# Designing a minibinder against a Bizionia DUF4252 protein

A lone leucine sits among charged residues in a loop of our target, a DUF4252 domain-containing protein from Bizionia. Beside that loop lie strands carrying tyrosines and lysines, and a 67-residue helical minibinder is modelled across both. All the structures and binding effects described here come from prediction, with no laboratory measurement behind them.

The target sequence, which may be one domain of the protein: MKQTLLILLSVFTFGSTVYAQNNSVKQETKKVADSMIFLTYHIKKSSDAIPTISHLKTVLAKGRIKGFHEEKELMKTGNLTCDLLDKELKVIETLYIKNPLEKIVEFVNDSDNLEKRLISLDSTDFAFRMPYHEAAKYVRMYVISNSDTTNYIIYKL

The starting binder: GLTEEQADQITEFFVEKQQEKYGGKPNPKELQKEFEKFMKDLLENPDKYKERFKGIDFEEFVKERLQ

Structure prediction before any mutation:
Amino acid sequence: MKQTLLILLSVFTFGSTVYAQNNSVKQETKKVADSMIFLTYHIKKSSDAIPTISHLKTVLAKGRIKGFHEEKELMKTGNLTCDLLDKELKVIETLYIKNPLEKIVEFVNDSDNLEKRLISLDSTDFAFRMPYHEAAKYVRMYVISNSDTTNYIIYKL
Amino acid sequence: GLTEEQADQITEFFVEKQQEKYGGKPNPKELQKEFEKFMKDLLENPDKYKERFKGIDFEEFVKERLQ
């Protein structure tokens, strides 16, 4: 019992560690998933400057996402983080998502040049997919912030 | 034994309490660390949780979630 304490934080157990050996492999090794999770959310501007996000739909399906990347270049303030969590609330898969409330529209102007304009939405639905792993129990979603704290939502799978 | 529904009850309670915290918004990066503190409290102060989680084996819950 006390040995489990040591191991967990360093301190959930002590004493005979033979029985409390680390036979549990953390989800460090990424296997190619043969299942996918499709997630649909609603996002809405809030007076607090941090948008409100709500879960709409989850679909599990068989299949591999070829060339899946978590899109680390999107890890910027204002964008979203979606994490799959195991029963220990440890992250096993992450996807960064471009802020769905900001859209870039391109059009050809009167001078025959490409022009870009940023359009800000008050709310929208958005969907994406991630590799799904059997260990996943929860999906966590939050807005990336410069602060160490932010609202997040967790949906049980 | 410990059922999946029983384990989910405990985990969901923890998540709800993290989101209700006054004085600040929970830090998503600290969620696992706070969960570990909560599991320690389950073992050290079971009387605080007995009424809410009647019949649930706290030692088994924590054991299944340890490394």

The loop leucine is the target's Leu89, and the binder's first two helices meet around it. The binder loop joining those helices runs along target Thr150 and Tyr152. A script picks the changes, and each candidate is compared with the incumbent, the best design so far.

1. What happens with leucine in place of both Phe14 and Lys25? Binder Phe14, in the first helix, rests on target Leu89, while Lys25, in the loop, lies against target Thr150. The candidate is predicted to bind far more weakly, and the model cannot place it with confidence. A smaller side chain at 14 may leave Leu89 poorly covered, but either change could be responsible.

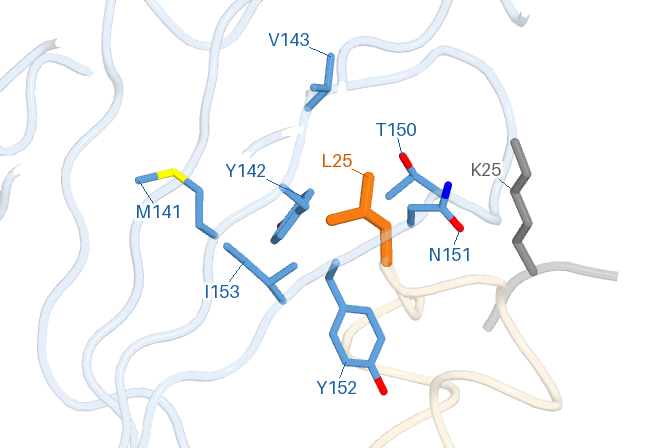
Leucine in place of Lys25, overlaid on the earlier pose near target Thr150, Asn151 and Tyr152, with the old side chain gray, the new one orange and target residues blue. The close-ups each come from a single predicted structure, whose polar contacts are dashed; the text goes by what most predictions agree on, which may be fewer bonds.

2. How does the binder fare with arginine in place of Glu4 and phenylalanine in place of Leu31? Glu4, in the first helix, forms a salt bridge with target Lys137, and Leu31, in the second, nestles against target Leu89 and Tyr152. The modelled interaction gets much weaker, with no reliable binding geometry. Arginine would face a like charge and the ring might crowd its neighbours, though the pair cannot separate these effects.

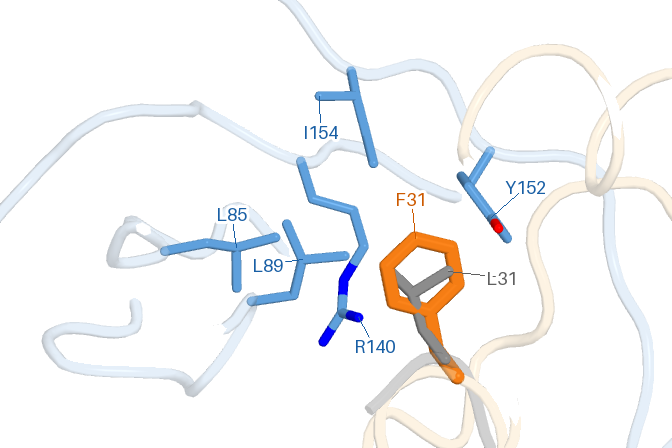
Phenylalanine in place of Leu31, overlaid on the earlier pose beside target Leu89, Arg140 and Tyr152.

3. What does isoleucine do in place of Pro26? This binder loop residue touches target Tyr152 and makes a backbone hydrogen bond with the backbone of target Thr150. Predicted binding is about the same, so the incumbent stays. Isoleucine keeps both interactions, which suggests that neither needs the proline ring. Nearby, binder Gly24 gains a backbone hydrogen bond with Tyr152 and Lys25 a salt bridge with target Asp48, while Pro28 loses touch with Tyr152.

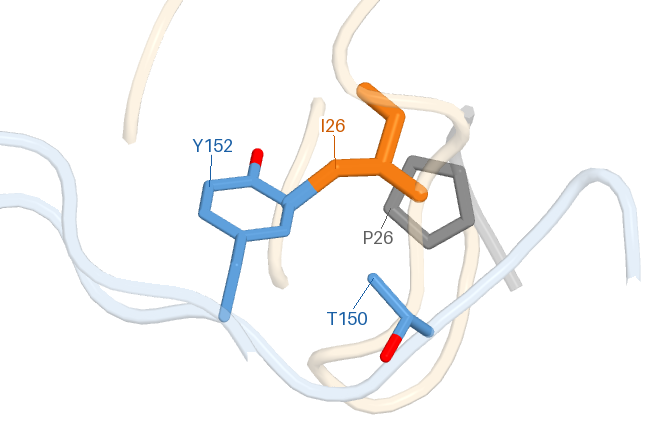
Isoleucine in place of Pro26, with target Thr150 and Tyr152.

4. Does tyrosine in place of Glu36 make a difference? Glu36, in the binder's second helix, has no consistent contact with the target. The modelled interaction is essentially unchanged, and the tyrosine is not kept. It only grazes target Glu88, so it probably lies too far out to bury much of its ring.

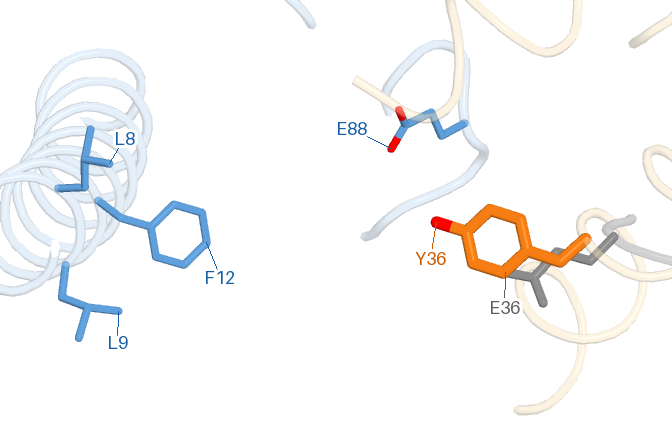
Tyrosine in place of Glu36, with target Leu8, Leu9, Phe12 and Glu88.

5. What about serine in place of Leu31? Here the binder leucine that touches target Leu89 and Tyr152 is changed on its own. The candidate is predicted to bind much more weakly and has no dependable position on the target. A small polar side chain likely leaves a gap between those hydrophobic partners, and this time the loss traces to position 31 alone.

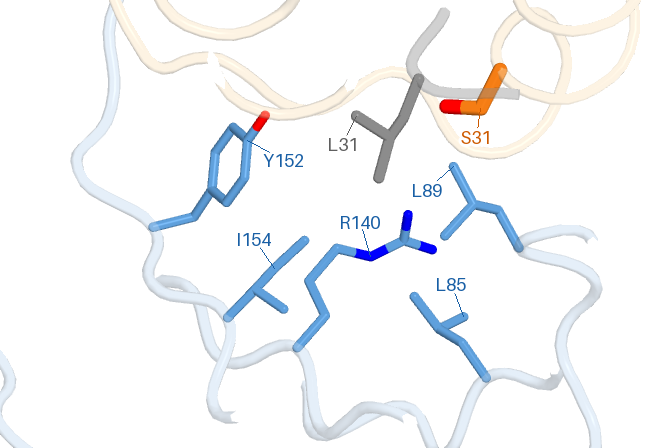
Serine in place of Leu31, with target Leu89, Arg140, Tyr152 and Ile154.

6. How does glutamine in place of Arg65 play out? Arg65, in the binder's fourth helix, lies along target Lys87 and Glu88 and donates a hydrogen bond to the Lys87 backbone. The modelled interaction gets weaker, and the complex becomes uncertain. Glutamine may sit less well against this loop, but there are no trustworthy contacts to show why.

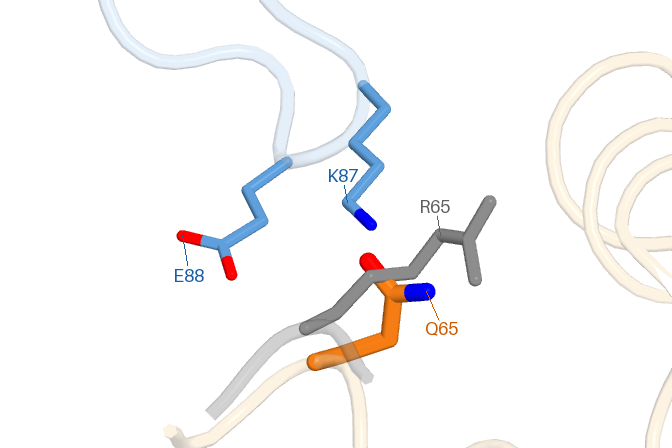
Glutamine in place of Arg65, with target Lys87 and Glu88.

7. What follows from tyrosine in place of Asp8? From the binder's first helix, Asp8 forms salt bridges with target Lys137 and Lys156. This candidate is predicted to bind more weakly, and the model does not settle on a placement. A small acid plausibly suits this positively charged patch better than a bulky neutral ring.

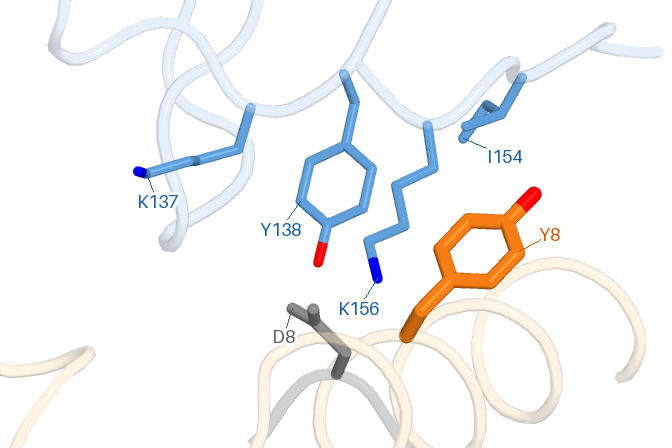
Tyrosine in place of Asp8, with target Lys137, Tyr138 and Lys156.

8. And histidine in place of Arg65? The incumbent's arginine still touches target Lys87 and Glu88 and bonds to the Lys87 backbone. Predicted binding holds level, and arginine stays. Histidine leans on Lys87 without the hydrogen bond or the Glu88 contact, so neither appears essential. Perhaps a flat imidazole stands in for arginine's broad tip better than glutamine does, but the contacts do not settle the difference.

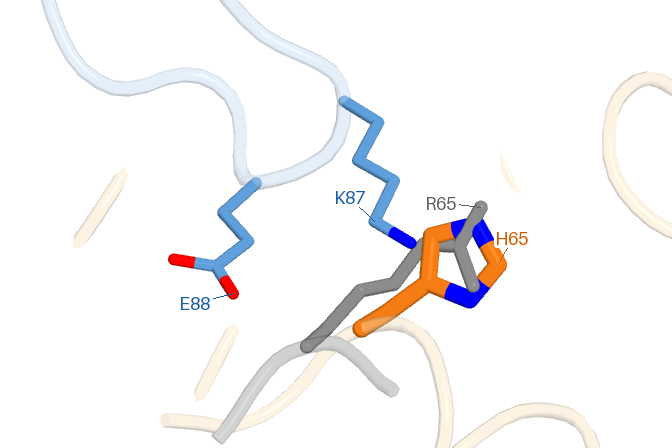
Histidine in place of Arg65, with target Lys87 and Glu88.

9. Does asparagine in place of Gln67 matter? The binder's last residue just brushes target Glu88. The modelled interaction is neither stronger nor weaker to any real degree, and the incumbent remains. Asparagine makes the same glancing contact, as one might expect when a similar amide is swapped in at the end of a chain.

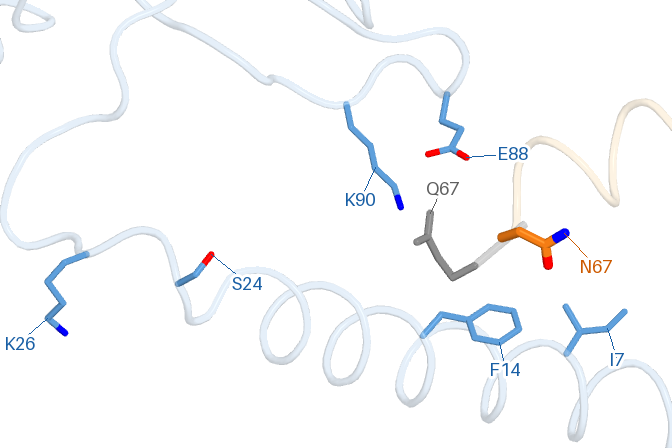
Asparagine in place of Gln67, with target residues including Glu88 and Lys90.

10. What comes of tryptophan in place of Leu31 together with methionine in place of Phe35? These residues are a turn apart in the binder's second helix. Both touch target Leu89, with Leu31 also reaching Tyr152 and Phe35 reaching Glu88. Predicted binding is far weaker, and no convincing complex emerges. Tryptophan may be too large, or methionine may offer a poorer surface than the ring it replaces; the blame cannot be divided.

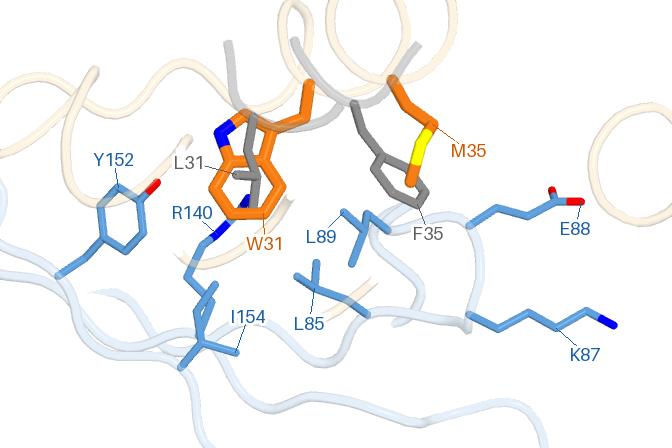
Tryptophan in place of Leu31 and methionine in place of Phe35, with target Glu88, Leu89 and Tyr152.

11. How about leucine in place of Glu12 and tyrosine in place of Gln32? Binder Glu12, in the first helix, pairs with target Lys156, and Gln32, in the second, rests against target Lys90. The candidate is predicted to bind far more tightly and becomes the incumbent, carrying both changes forward. Leu12 gives up the salt bridge and settles on target Tyr138, Tyr32 keeps the Lys90 contact, and binder Glu4 switches its salt bridge from Lys137 to Lys156. Leucine against an aromatic ring, and a ring against lysine's hydrocarbon stem, could each bury more nonpolar surface. Neither change is tested alone, so the credit belongs to the pair.

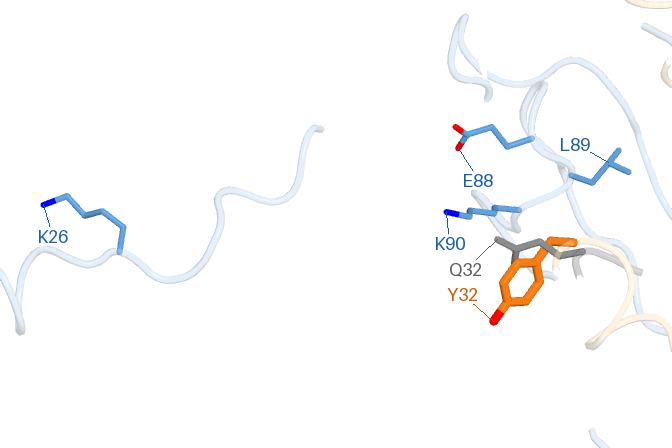
Tyrosine in place of Gln32, with target Glu88, Leu89 and Lys90.

12. What does histidine bring in place of Pro26? In the new incumbent, this binder proline simply rests on target Tyr152. The modelled interaction gets stronger, and histidine joins the incumbent. His26 keeps the packing, adds a hydrogen bond to Tyr152 and restores the backbone pairing with target Thr150. Elsewhere, binder Tyr32 now reaches Leu89, and Glu4 loses its bridge to Lys156. Isoleucine also packed here and paired with Thr150 without a gain, so the bond to Tyr152 is a plausible explanation, although isoleucine was tried in an earlier design.

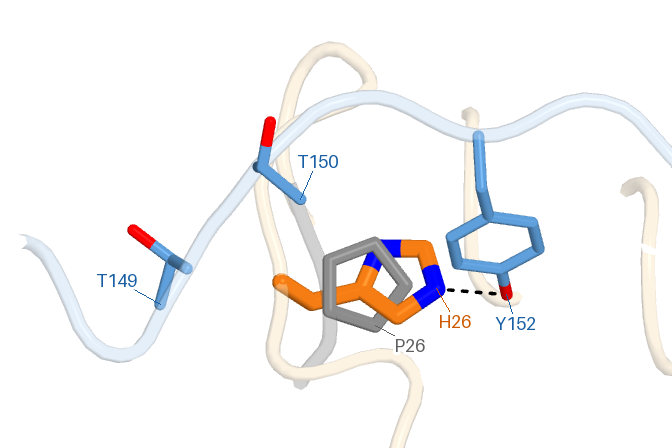
Histidine in place of Pro26, with target Thr149, Thr150 and Tyr152.

13. What is the effect of alanine in place of Leu31 and serine in place of Glu36? Binder Leu31 still spans target Leu89 and Tyr152, while Glu36 now skims target Lys90. The candidate is predicted to bind much more weakly. Ala31 loses both partners and only grazes target Arg140, and Ser36 makes no lasting contact. Binder Val15 picks up Leu89 and Tyr152, and Glu4 regains its bridge to Lys156, evidently without making up the loss. Given the earlier serine at 31, the missing leucine is the likelier cause.

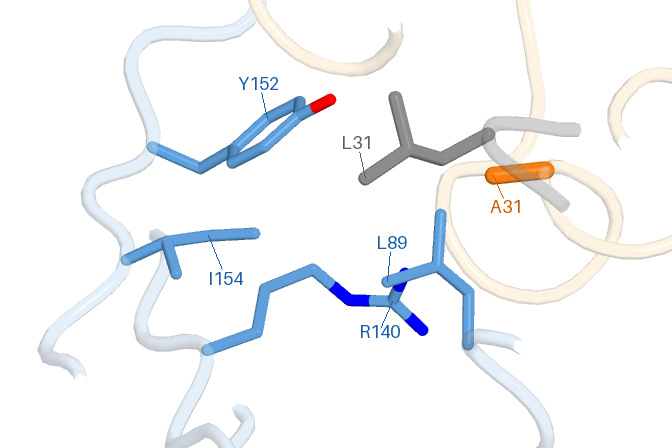
Alanine in place of Leu31, with target Leu89, Arg140, Tyr152 and Ile154.

14. How does methionine in place of Leu12 compare? The binder's leucine lies against target Tyr138 and Lys156. Predicted binding barely moves, so leucine is retained. Met12 stays on Tyr138 and trades Lys156 for Ile154, while binder Asp8 loses its salt bridge to Lys156. Either hydrophobic side chain seems able to cover this patch.

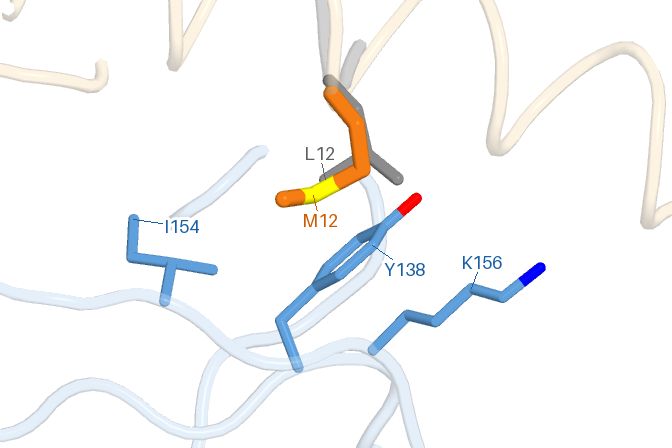
Methionine in place of Leu12, with target Tyr138, Ile154 and Lys156.

15. What happens with tyrosine in place of Asn27 and valine in place of Phe35? Asn27, in the binder's loop, touches target Asp148, and Phe35 covers target Glu88 and Leu89. The modelled interaction gets far weaker, leaving the binder's position in doubt. Valine is shorter than phenylalanine and less suited to a helix, so it may uncover Leu89, though the tyrosine could also disturb the loop.

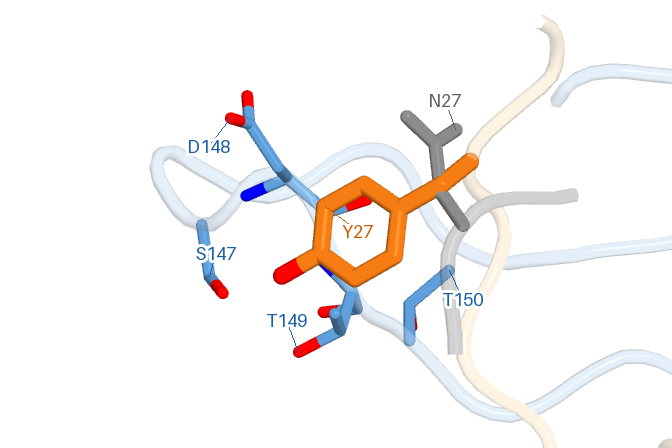
Tyrosine in place of Asn27, overlaid on the earlier pose beside target Ser147, Asp148, Thr149 and Thr150.

16. What about leucine in place of Gln19 with phenylalanine in place of Leu31? Binder Gln19, in the first helix, lies on target Tyr152 and hydrogen-bonds to its backbone, while Leu31 touches the same tyrosine and Leu89. This candidate is predicted to bind far more weakly, with no credible placement. Leucine's side chain cannot make glutamine's hydrogen bond, and the ring at 31 may fit poorly. Phenylalanine has now featured in two large losses, though never alone.

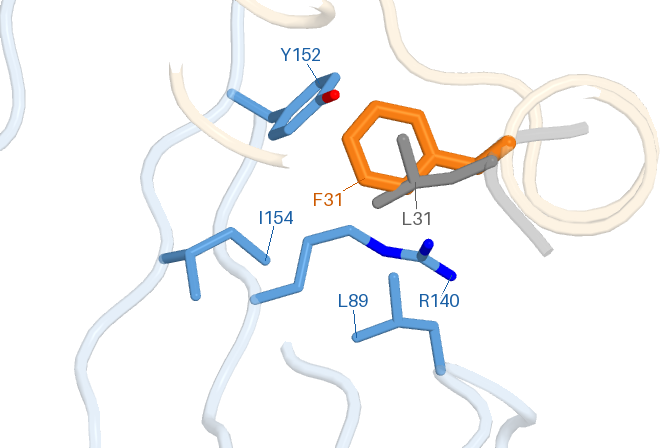
Phenylalanine in place of Leu31, overlaid on the earlier pose with target Leu89, Arg140, Tyr152 and Ile154.

The best design overall is candidate 12, which carries Leu12, His26 and Tyr32. It has a confidently modelled interface and is predicted to bind far more tightly than the starting binder.

Its sequence: GLTEEQADQITLFFVEKQQEKYGGKHNPKELYKEFEKFMKDLLENPDKYKERFKGIDFEEFVKERLQ

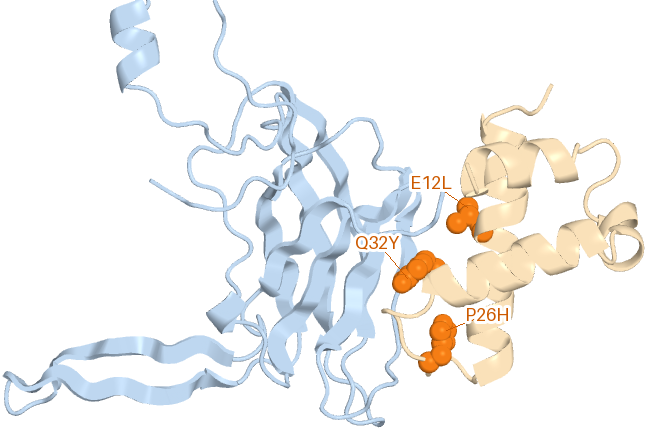
The whole final complex, with the target pale blue, the binder pale orange and side chains that differ from the start shown as orange spheres.

So what does this target want? The predictions favor a snug, largely hydrophobic collar around target Leu89, supplied by binder Thr11, Phe14, Leu31, Tyr32 and Phe35. Leucine at 31, which also meets target Tyr152, has the clearest support: serine alone causes a large predicted loss, as does every pair that includes alanine or an aromatic ring there. The phenylalanines at 14 and 35 look worth keeping, although they are only ever changed alongside something else.

Around target Tyr152, the predictions favor side chains that both pack and hydrogen-bond, as binder His26 and Gln19 do, with Pro28 lying against the ring and Val15 on nearby target Ile154. They also favor leucine or methionine at 12, over target Tyr138, in combination with tyrosine at 32, along target Lys90. Binder position 8 does better with aspartate than tyrosine beside the target's lysines, and position 65 with arginine or histidine than glutamine beside target Lys87. Positions 36 and 67 offer little in the changes tried. Above all, the predictions argue against opening a gap around Leu89 or forcing extra bulk between it and Tyr152.